# Minibinder replacements against a DUF2634 domain-containing protein

The target is a DUF2634 domain-containing protein from Eubacteriales.

Target sequence: MIQHTYDVQTFDDGNKIIRPALSNEYEALLGCLIDFPDLMERSVDIVIDGEAEIYNTAGNVFSADIEKEITVITCYLVDDYEPLCVSTEDLKKLLYEWNNIRRFKKSHSKLYDILLAELEAGNTIRETYRGRFSDSDETTFIFLNKTLKTKVRTDIPGITYMEVNDPHYWNAEYDDKENRL

Starting binder sequence: VTEEELEEARKRFREKIREIIKELPNEALRKKFRKAFLENYEVDGQIIPDMVDERVDLYKKLAEKVKAQQ

Here is the predicted structure of the unmutated complex.
């Protein structure tokens, strides 16, 4: 299991993002998460799904040789960069969490502000995952002291729900532009 | 993402990368970074608009590591 947390990075223009916080030994892994996260996920899936035994992939400056058990990551911008070996299953778990978070910003940018507020209050994300059901697509965020779940009904277009498993919060409905209904 | 938002993100990214390149100590390094980031080999195949600031921050840190190897 790769130990990690999530924190808020604020840029000079006031833009805020949720980013993974990893120990320095995982610098190359963080590099892949930022350099080519979508391609990395597809590449990991190719190996995990058995479409290939070995798959090589790369972004702008990082590359990965992916095997079912082990993935080796290098950086070809920095001379003599020490390769990083990680469990492919551990990589997959972190990569899917990260991609859930970044895609949530893209697809639900106003609801993303709720995640930012939780992190700024000191509640880090322990786990996040996506569930697809016949009538809905759900994204779950597990924090230290609460669970937030968004549900997009696939049988009723234009409505997103947010549930909070917290007695001090109420369910809210949002339209496809994330305006609270 | 609209085409306009994508083009604005590309402009922001390229501007910030050019600032990093200006601070590199020699032309060989500047050429290496231009090839990696500005010649669009990998940039067009990736989602840049939602990660401009994160990518710039990563690439700044890598630039400092490369400078230290001089």
């Amino acid at each position: 299991m790769i130990q990690h947390t999530y924190d808020v990075q604020t840029f000079d223009d006031g833009n805020k993002i949720i980013r993974p916080a990893l120990s320095n030994e995982y610098e190359a892994l963080l590099g892949c998460l930022i350099d080519f996260p979508d391609l990395m996920e597809r590449s990991v899936d190719i190996v995990i799904d058995g479409e290939a035994e070995i798959y090589n992939t790369a972004g702008n400056v990082f590359s990965a040789d992916i095997e079912k058990e082990i993935t080796v990551i290098t950086c070809y911008l920095v001379d003599d960069y020490e390769p990083l070996c990680v469990s492919t299953e551990d990589l997959k778990k972190l990569l899917y969490e990260w991609n859930n978070i970044r895609r949530f910003k893209k697809s639900h940018s106003k609801l993303y502000d709720i995640l930012l507020a939780e992190l700024e209050a000191g509640n880090t994300i322990r786990e996040t995952y996506r569930g697809r059901f016949s009538d809905s697509d759900e994204t779950t965020f597990i924090f230290l002291n609460k669970t937030l779940k968004t549900k997009v009904r696939t049988d009723i277009p234009g409505i997103t729900y947010m549930e909070v498993n917290d007695p001090h919060y109420w369910n809210a409905e949002y339209d496809d532009k994330e305006n609270r209904l | 993402v609209t085409e306009e938002e994508l083009e604005e993100a590309r402009k922001r990214f390229r501007e910030k990368i050019r600032e990093i390149i200006k601070e590199l100590p020699n032309e060989a390094l500047r050429k290496k970074f231009r090839k990696a980031f500005l010649e669009n080999y990998e940039v067009d195949g990736q989602i840049i608009p939602d990660m401009v600031d994160e990518r710039v921050d990563l690439y700044k840190k890598l630039a400092e590591k490369v400078k230290a190897q001089q």

All structures and binding outcomes here are computational predictions, and none comes from an assay.

## Q46E

Q46E ranks about level with the starting design, which remains the incumbent. The binder's loop residue Gln46 only grazes the target's Phe36. Glutamate forms a salt bridge with target Lys106 but also sits near the negative Asp38, so attraction and repulsion may cancel.

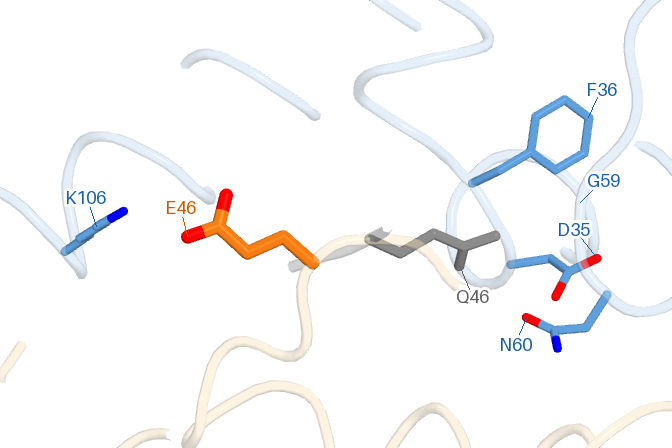
Q46E, with the old side chain gray, the new one orange, and target residues including Phe36 and Lys106 blue. These views use one predicted model apiece and draw its polar contacts as dashes; the text counts only contacts that most of the models share.

## K65Y

The K65Y mutant ranks worse. In the binder's third helix, Lys65 pairs with the target's Glu27 and rests against Val78. Tyrosine keeps the Val78 contact and reaches Tyr81, but a neutral ring cannot supply the salt bridge, which probably explains the setback.

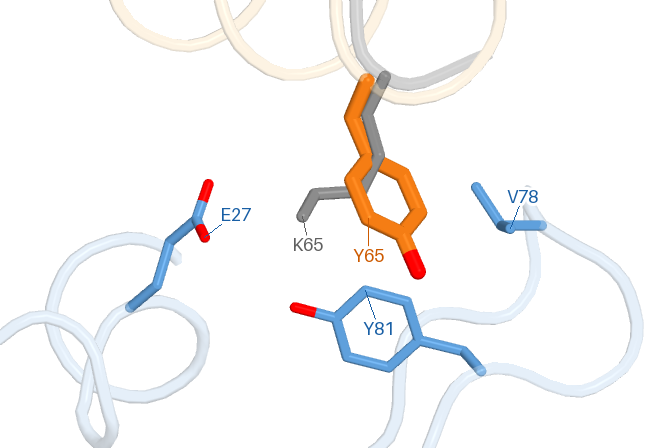
K65Y with target Glu27, Val78 and Tyr81.

## F33W and E42Q

Together, F33W and E42Q leave the ranking essentially unchanged. In the binder's second helix, Trp33 leans on the target's Leu77 just as phenylalanine does, so the larger ring finds no new partner. Binder loop position 42 goes from no stable contact to merely brushing target Asn60.

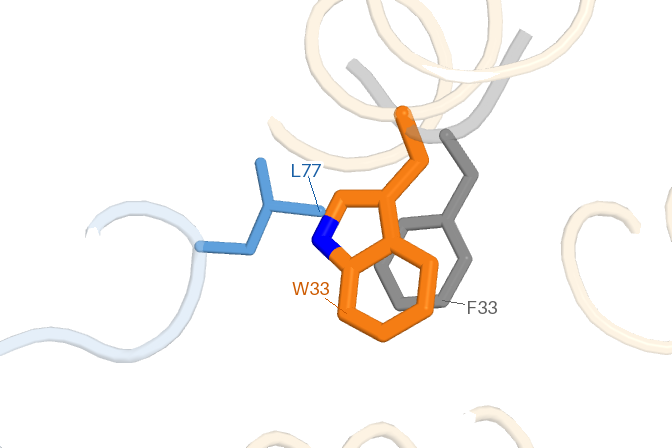
F33W with target Leu77.

## F33Y and A36H

Combining F33Y with A36H makes little predicted difference. The binder's Tyr33 adds a hydrogen bond to the backbone of target Leu77. His36, like alanine, hydrogen-bonds with target Asn60, and also touches Tyr76 and Leu77. Losses elsewhere, including binder Lys32's salt bridge to target Asp79, may offset these gains.

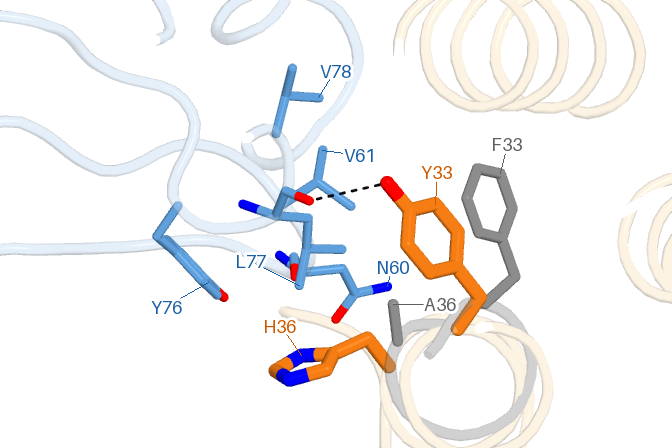
F33Y and A36H with target Asn60, Tyr76 and Leu77.

## I48D

I48D gives a better predicted binder and becomes the incumbent. The binder's Ile48 sits in a loop without a lasting target contact, whereas aspartate forms a salt bridge with the target's Arg102. The binder also shifts, bringing its Met51 against target Trp98 and easing its Asp53 away from the like-charged target Asp13. The new charge pair is the likely driver, though the repositioning may contribute.

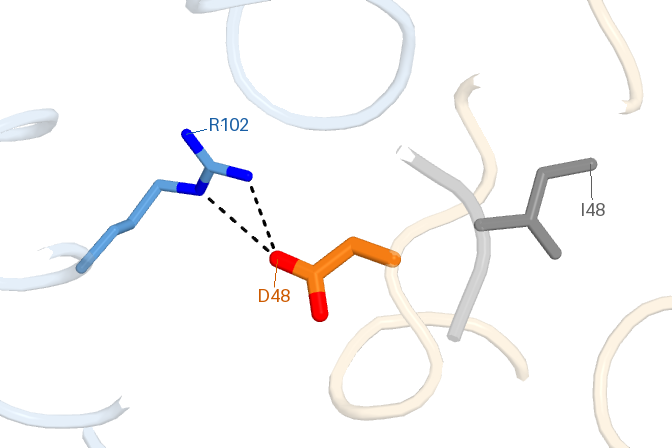
I48D with target Arg102.

## N40Q and L62F

With N40Q and L62F added, the design ranks worse. Binder position 40 skims target Asn60 either way. In the third helix, the binder's Leu62 nestles against target Phe62, Leu77 and Val78; phenylalanine gives up Leu77 and reaches Glu27, Cys75 and Tyr81. Binder Leu58 meanwhile loses target Glu27. The ring may crowd the site, but the contacts offer no clear explanation.

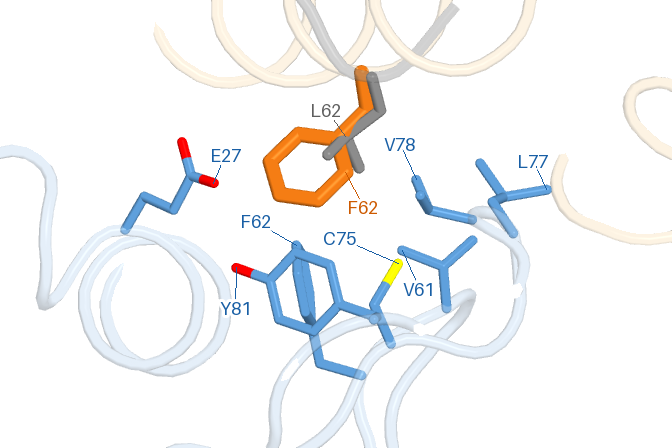
L62F with target Glu27, Phe62, Cys75, Leu77, Val78 and Tyr81.

## D48E and D50E

The pair D48E and D50E is expected to hurt binding. Both replacements lengthen a binder side chain while preserving its charge. Glu48 bridges to target Lys106 as well as Arg102, but Glu50 only touches target Lys105, where aspartate makes a salt bridge. Binder Met51 also leaves target Trp98. Side-chain reach may matter here, although neither replacement can be blamed alone.

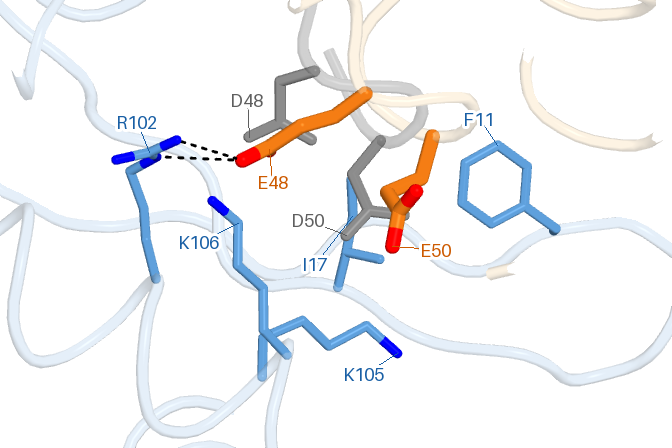
D48E and D50E with target Phe11, Ile17, Arg102, Lys105 and Lys106.

## Q46E and K65Y

Q46E with K65Y makes a poorer predicted binder than the I48D incumbent. This time the binder's Glu46 makes only glancing contacts. Its Tyr65 lies against target Tyr81, giving up both Val78 and the Glu27 salt bridge. The earlier single replacements point to K65Y as the likelier cause.

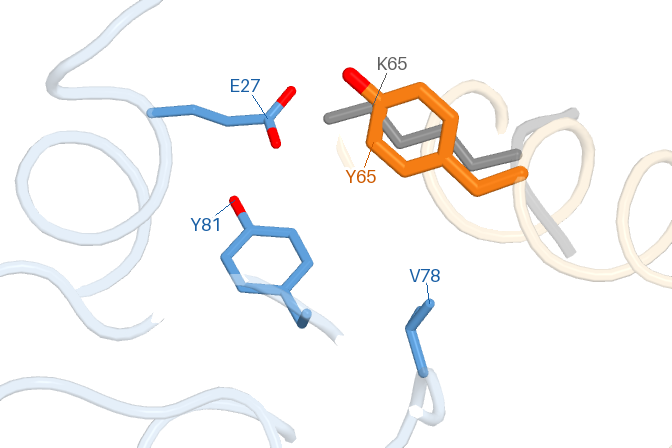
K65Y with target Glu27, Val78 and Tyr81.

## E54L and L58F

The mutant carrying E54L and L58F ranks better and takes over as the incumbent, retaining I48D. Both positions lie in the binder's third helix. Glu54 touches target Arg19 and Ile34, while leucine settles against the strand residues Phe11, Ile17 and Arg19. Leu58 meets target Glu27 and Phe62, and phenylalanine extends that patch to Leu30, Gly31 and Ile34.

Burying more nonpolar surface plausibly drives the gain, with target Gly31, which lacks a side chain, leaving room for a ring. The binder's Asp48 and Asp50 also gain salt bridges to target Lys106. The credit belongs to the pair of replacements.

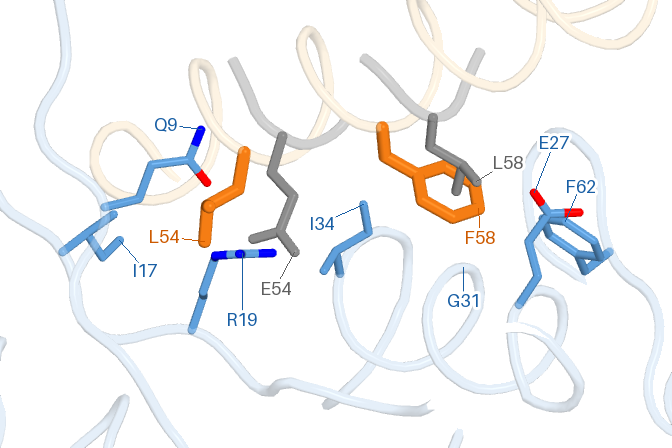
E54L and L58F with target Ile17, Arg19, Glu27, Gly31, Ile34 and Phe62.

## A28V and R55F

A28V plus R55F ranks far worse. Binder position 28 has no persistent target contact with either side chain. Arg55, in the binder's third helix, forms a salt bridge with target Asp35 and a hydrogen bond with Asn60. Phenylalanine still lies against target Ile34 and Asp35 but can make neither bond, and binder Ala36 loses its own hydrogen bond to Asn60. Disrupting this polar network is the probable cause.

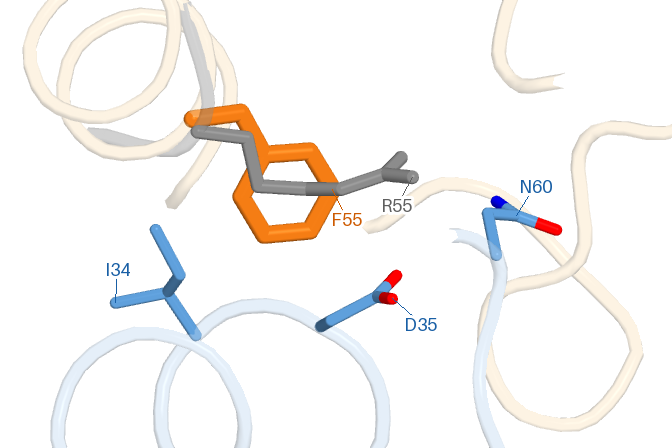
R55F with target Ile34, Asp35 and Asn60.

## N40Q

On its own, N40Q ranks about the same as the incumbent. The binder's Asn40 brushes target Asn60, and the longer glutamine adds only a faint touch on Tyr76. This suggests that L62F is the costly half of the earlier pair, although the background differs.

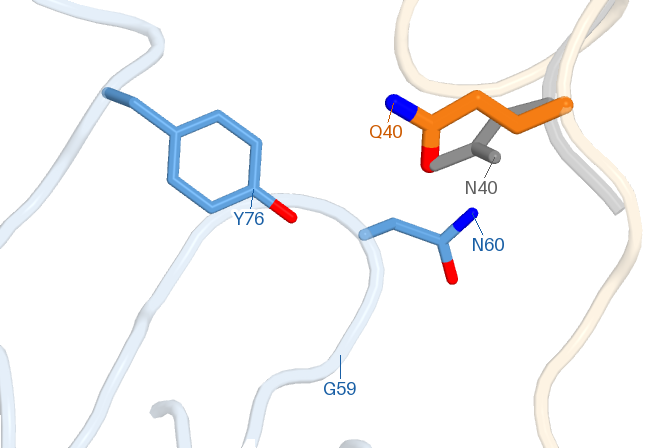
N40Q with target Gly59, Asn60 and Tyr76.

## A36K and Q46A

Introducing A36K and Q46A is expected to hurt. The binder's Lys36 keeps its backbone hydrogen bond to target Asn60 and adds contact with Tyr76, but gains no salt bridge. Ala46 drops glutamine's light contacts with target Asp35, Leu39 and Arg42. These modest changes do not readily account for the result.

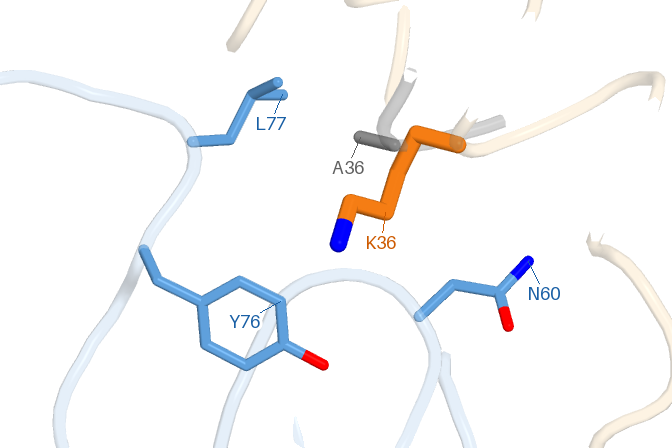
A36K with target Asn60, Tyr76 and Leu77.

## R55Y and F58L

R55Y together with F58L ranks worse, and the binder shifts position. Its Tyr55 hydrogen-bonds to the backbone of target Ile34 but lacks arginine's bonds to Asp35 and Asn60. Returning binder position 58 to leucine surrenders target Leu30, Gly31 and Ile34. Either loss could contribute.

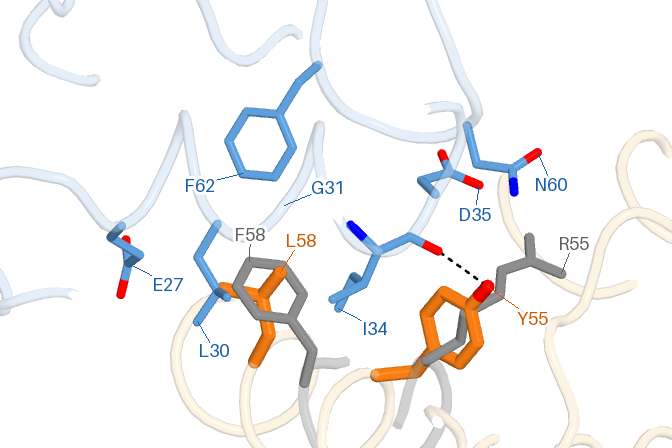
R55Y and F58L with target Leu30, Gly31, Ile34, Asp35 and Asn60.

## D53Y and Q69E

D53Y and Q69E produce a much poorer predicted binder. The binder's Asp53 touches target Phe11 and sits near the like-charged Asp13; tyrosine hydrogen-bonds to Asp13 and adds Asn15 and Ile17. Near the binder's end, Glu69 loses glutamine's faint contact with target Val78.

Although position 53 looks improved locally, the binder moves, breaking its Asp50 salt bridge to target Lys106 and its Leu62 contact with target Val78. That displacement may outweigh the gains, but which replacement causes it is unresolved.

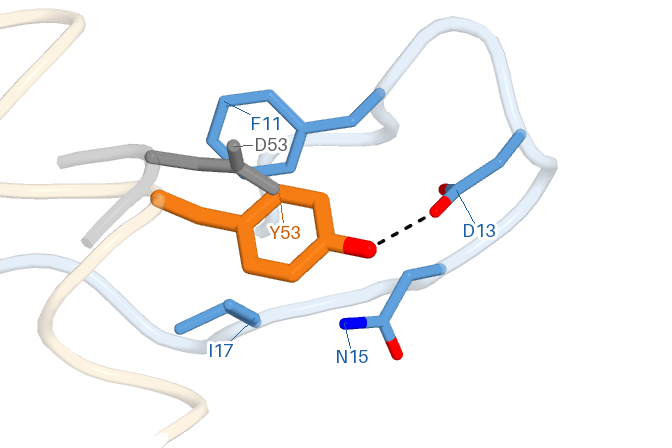
D53Y with target Phe11, Asp13, Asn15 and Ile17.

## R55Y and K65R

Pairing R55Y with K65R yields a mutant that ranks worse. The binder's Arg65 preserves lysine's salt bridge to target Glu27. Its Tyr55, however, retains only target Ile34, losing the bonds to Asp35 and Asn60. With binder Phe58 intact this time, suspicion falls more firmly on the removal of Arg55.

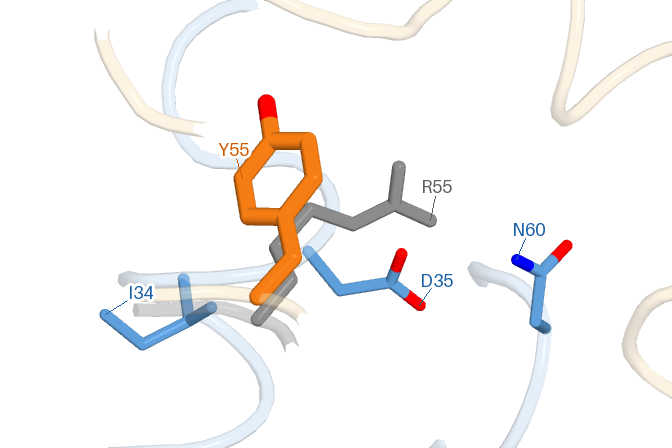
R55Y with target Ile34, Asp35 and Asn60.

## What the target wants from a binder

The best design carries I48D, E54L and L58F, and ranks far better than the start.

Final binder sequence: VTEEELEEARKRFREKIREIIKELPNEALRKKFRKAFLENYEVDGQIDPDMVDLRVDFYKKLAEKVKAQQ

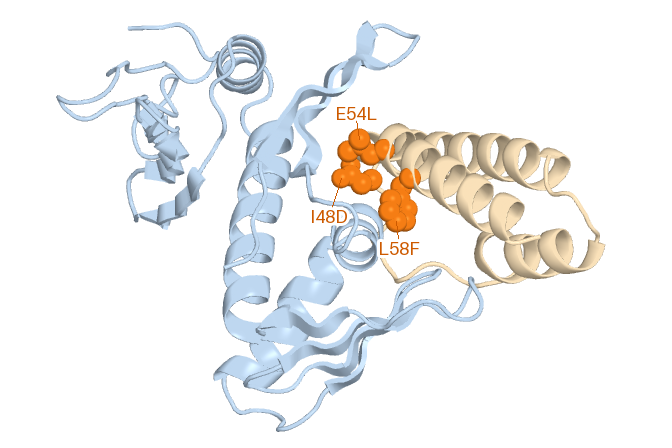
The final complex, with the target pale blue, the binder pale orange and the changed side chains as orange spheres.

The predictions favor a nonpolar face on the binder's third helix. Leu54 covers target Phe11 and Ile17, Phe58 fits against target Leu30, Gly31, Ile34 and Phe62, and Met51 meets target Ile34 and Trp98. Farther along, binder Leu62 and Val66 rest on target Val78, while the second helix contributes Phe33 against target Leu77 and Phe37 against target Val61.

Around that face, the predictions favor complementary charges. The binder's short acidic Asp48 and Asp50 suit the basic patch of target Arg102, Lys105 and Lys106. Binder Arg55 links target Asp35 and Asn60, supported by Tyr59's hydrogen bond to Asp35, and a positive side chain at binder position 65 pairs with target Glu27.

The clearest thing to avoid is trading the charge at binder position 55 or 65 for an aromatic ring. Rings at 53 and 62, and lengthening the acids at 48 and 50, also warrant caution, though these appear only in paired replacements. Larger rings at 33 and glutamine at 40 or 42 bring no evident predicted benefit.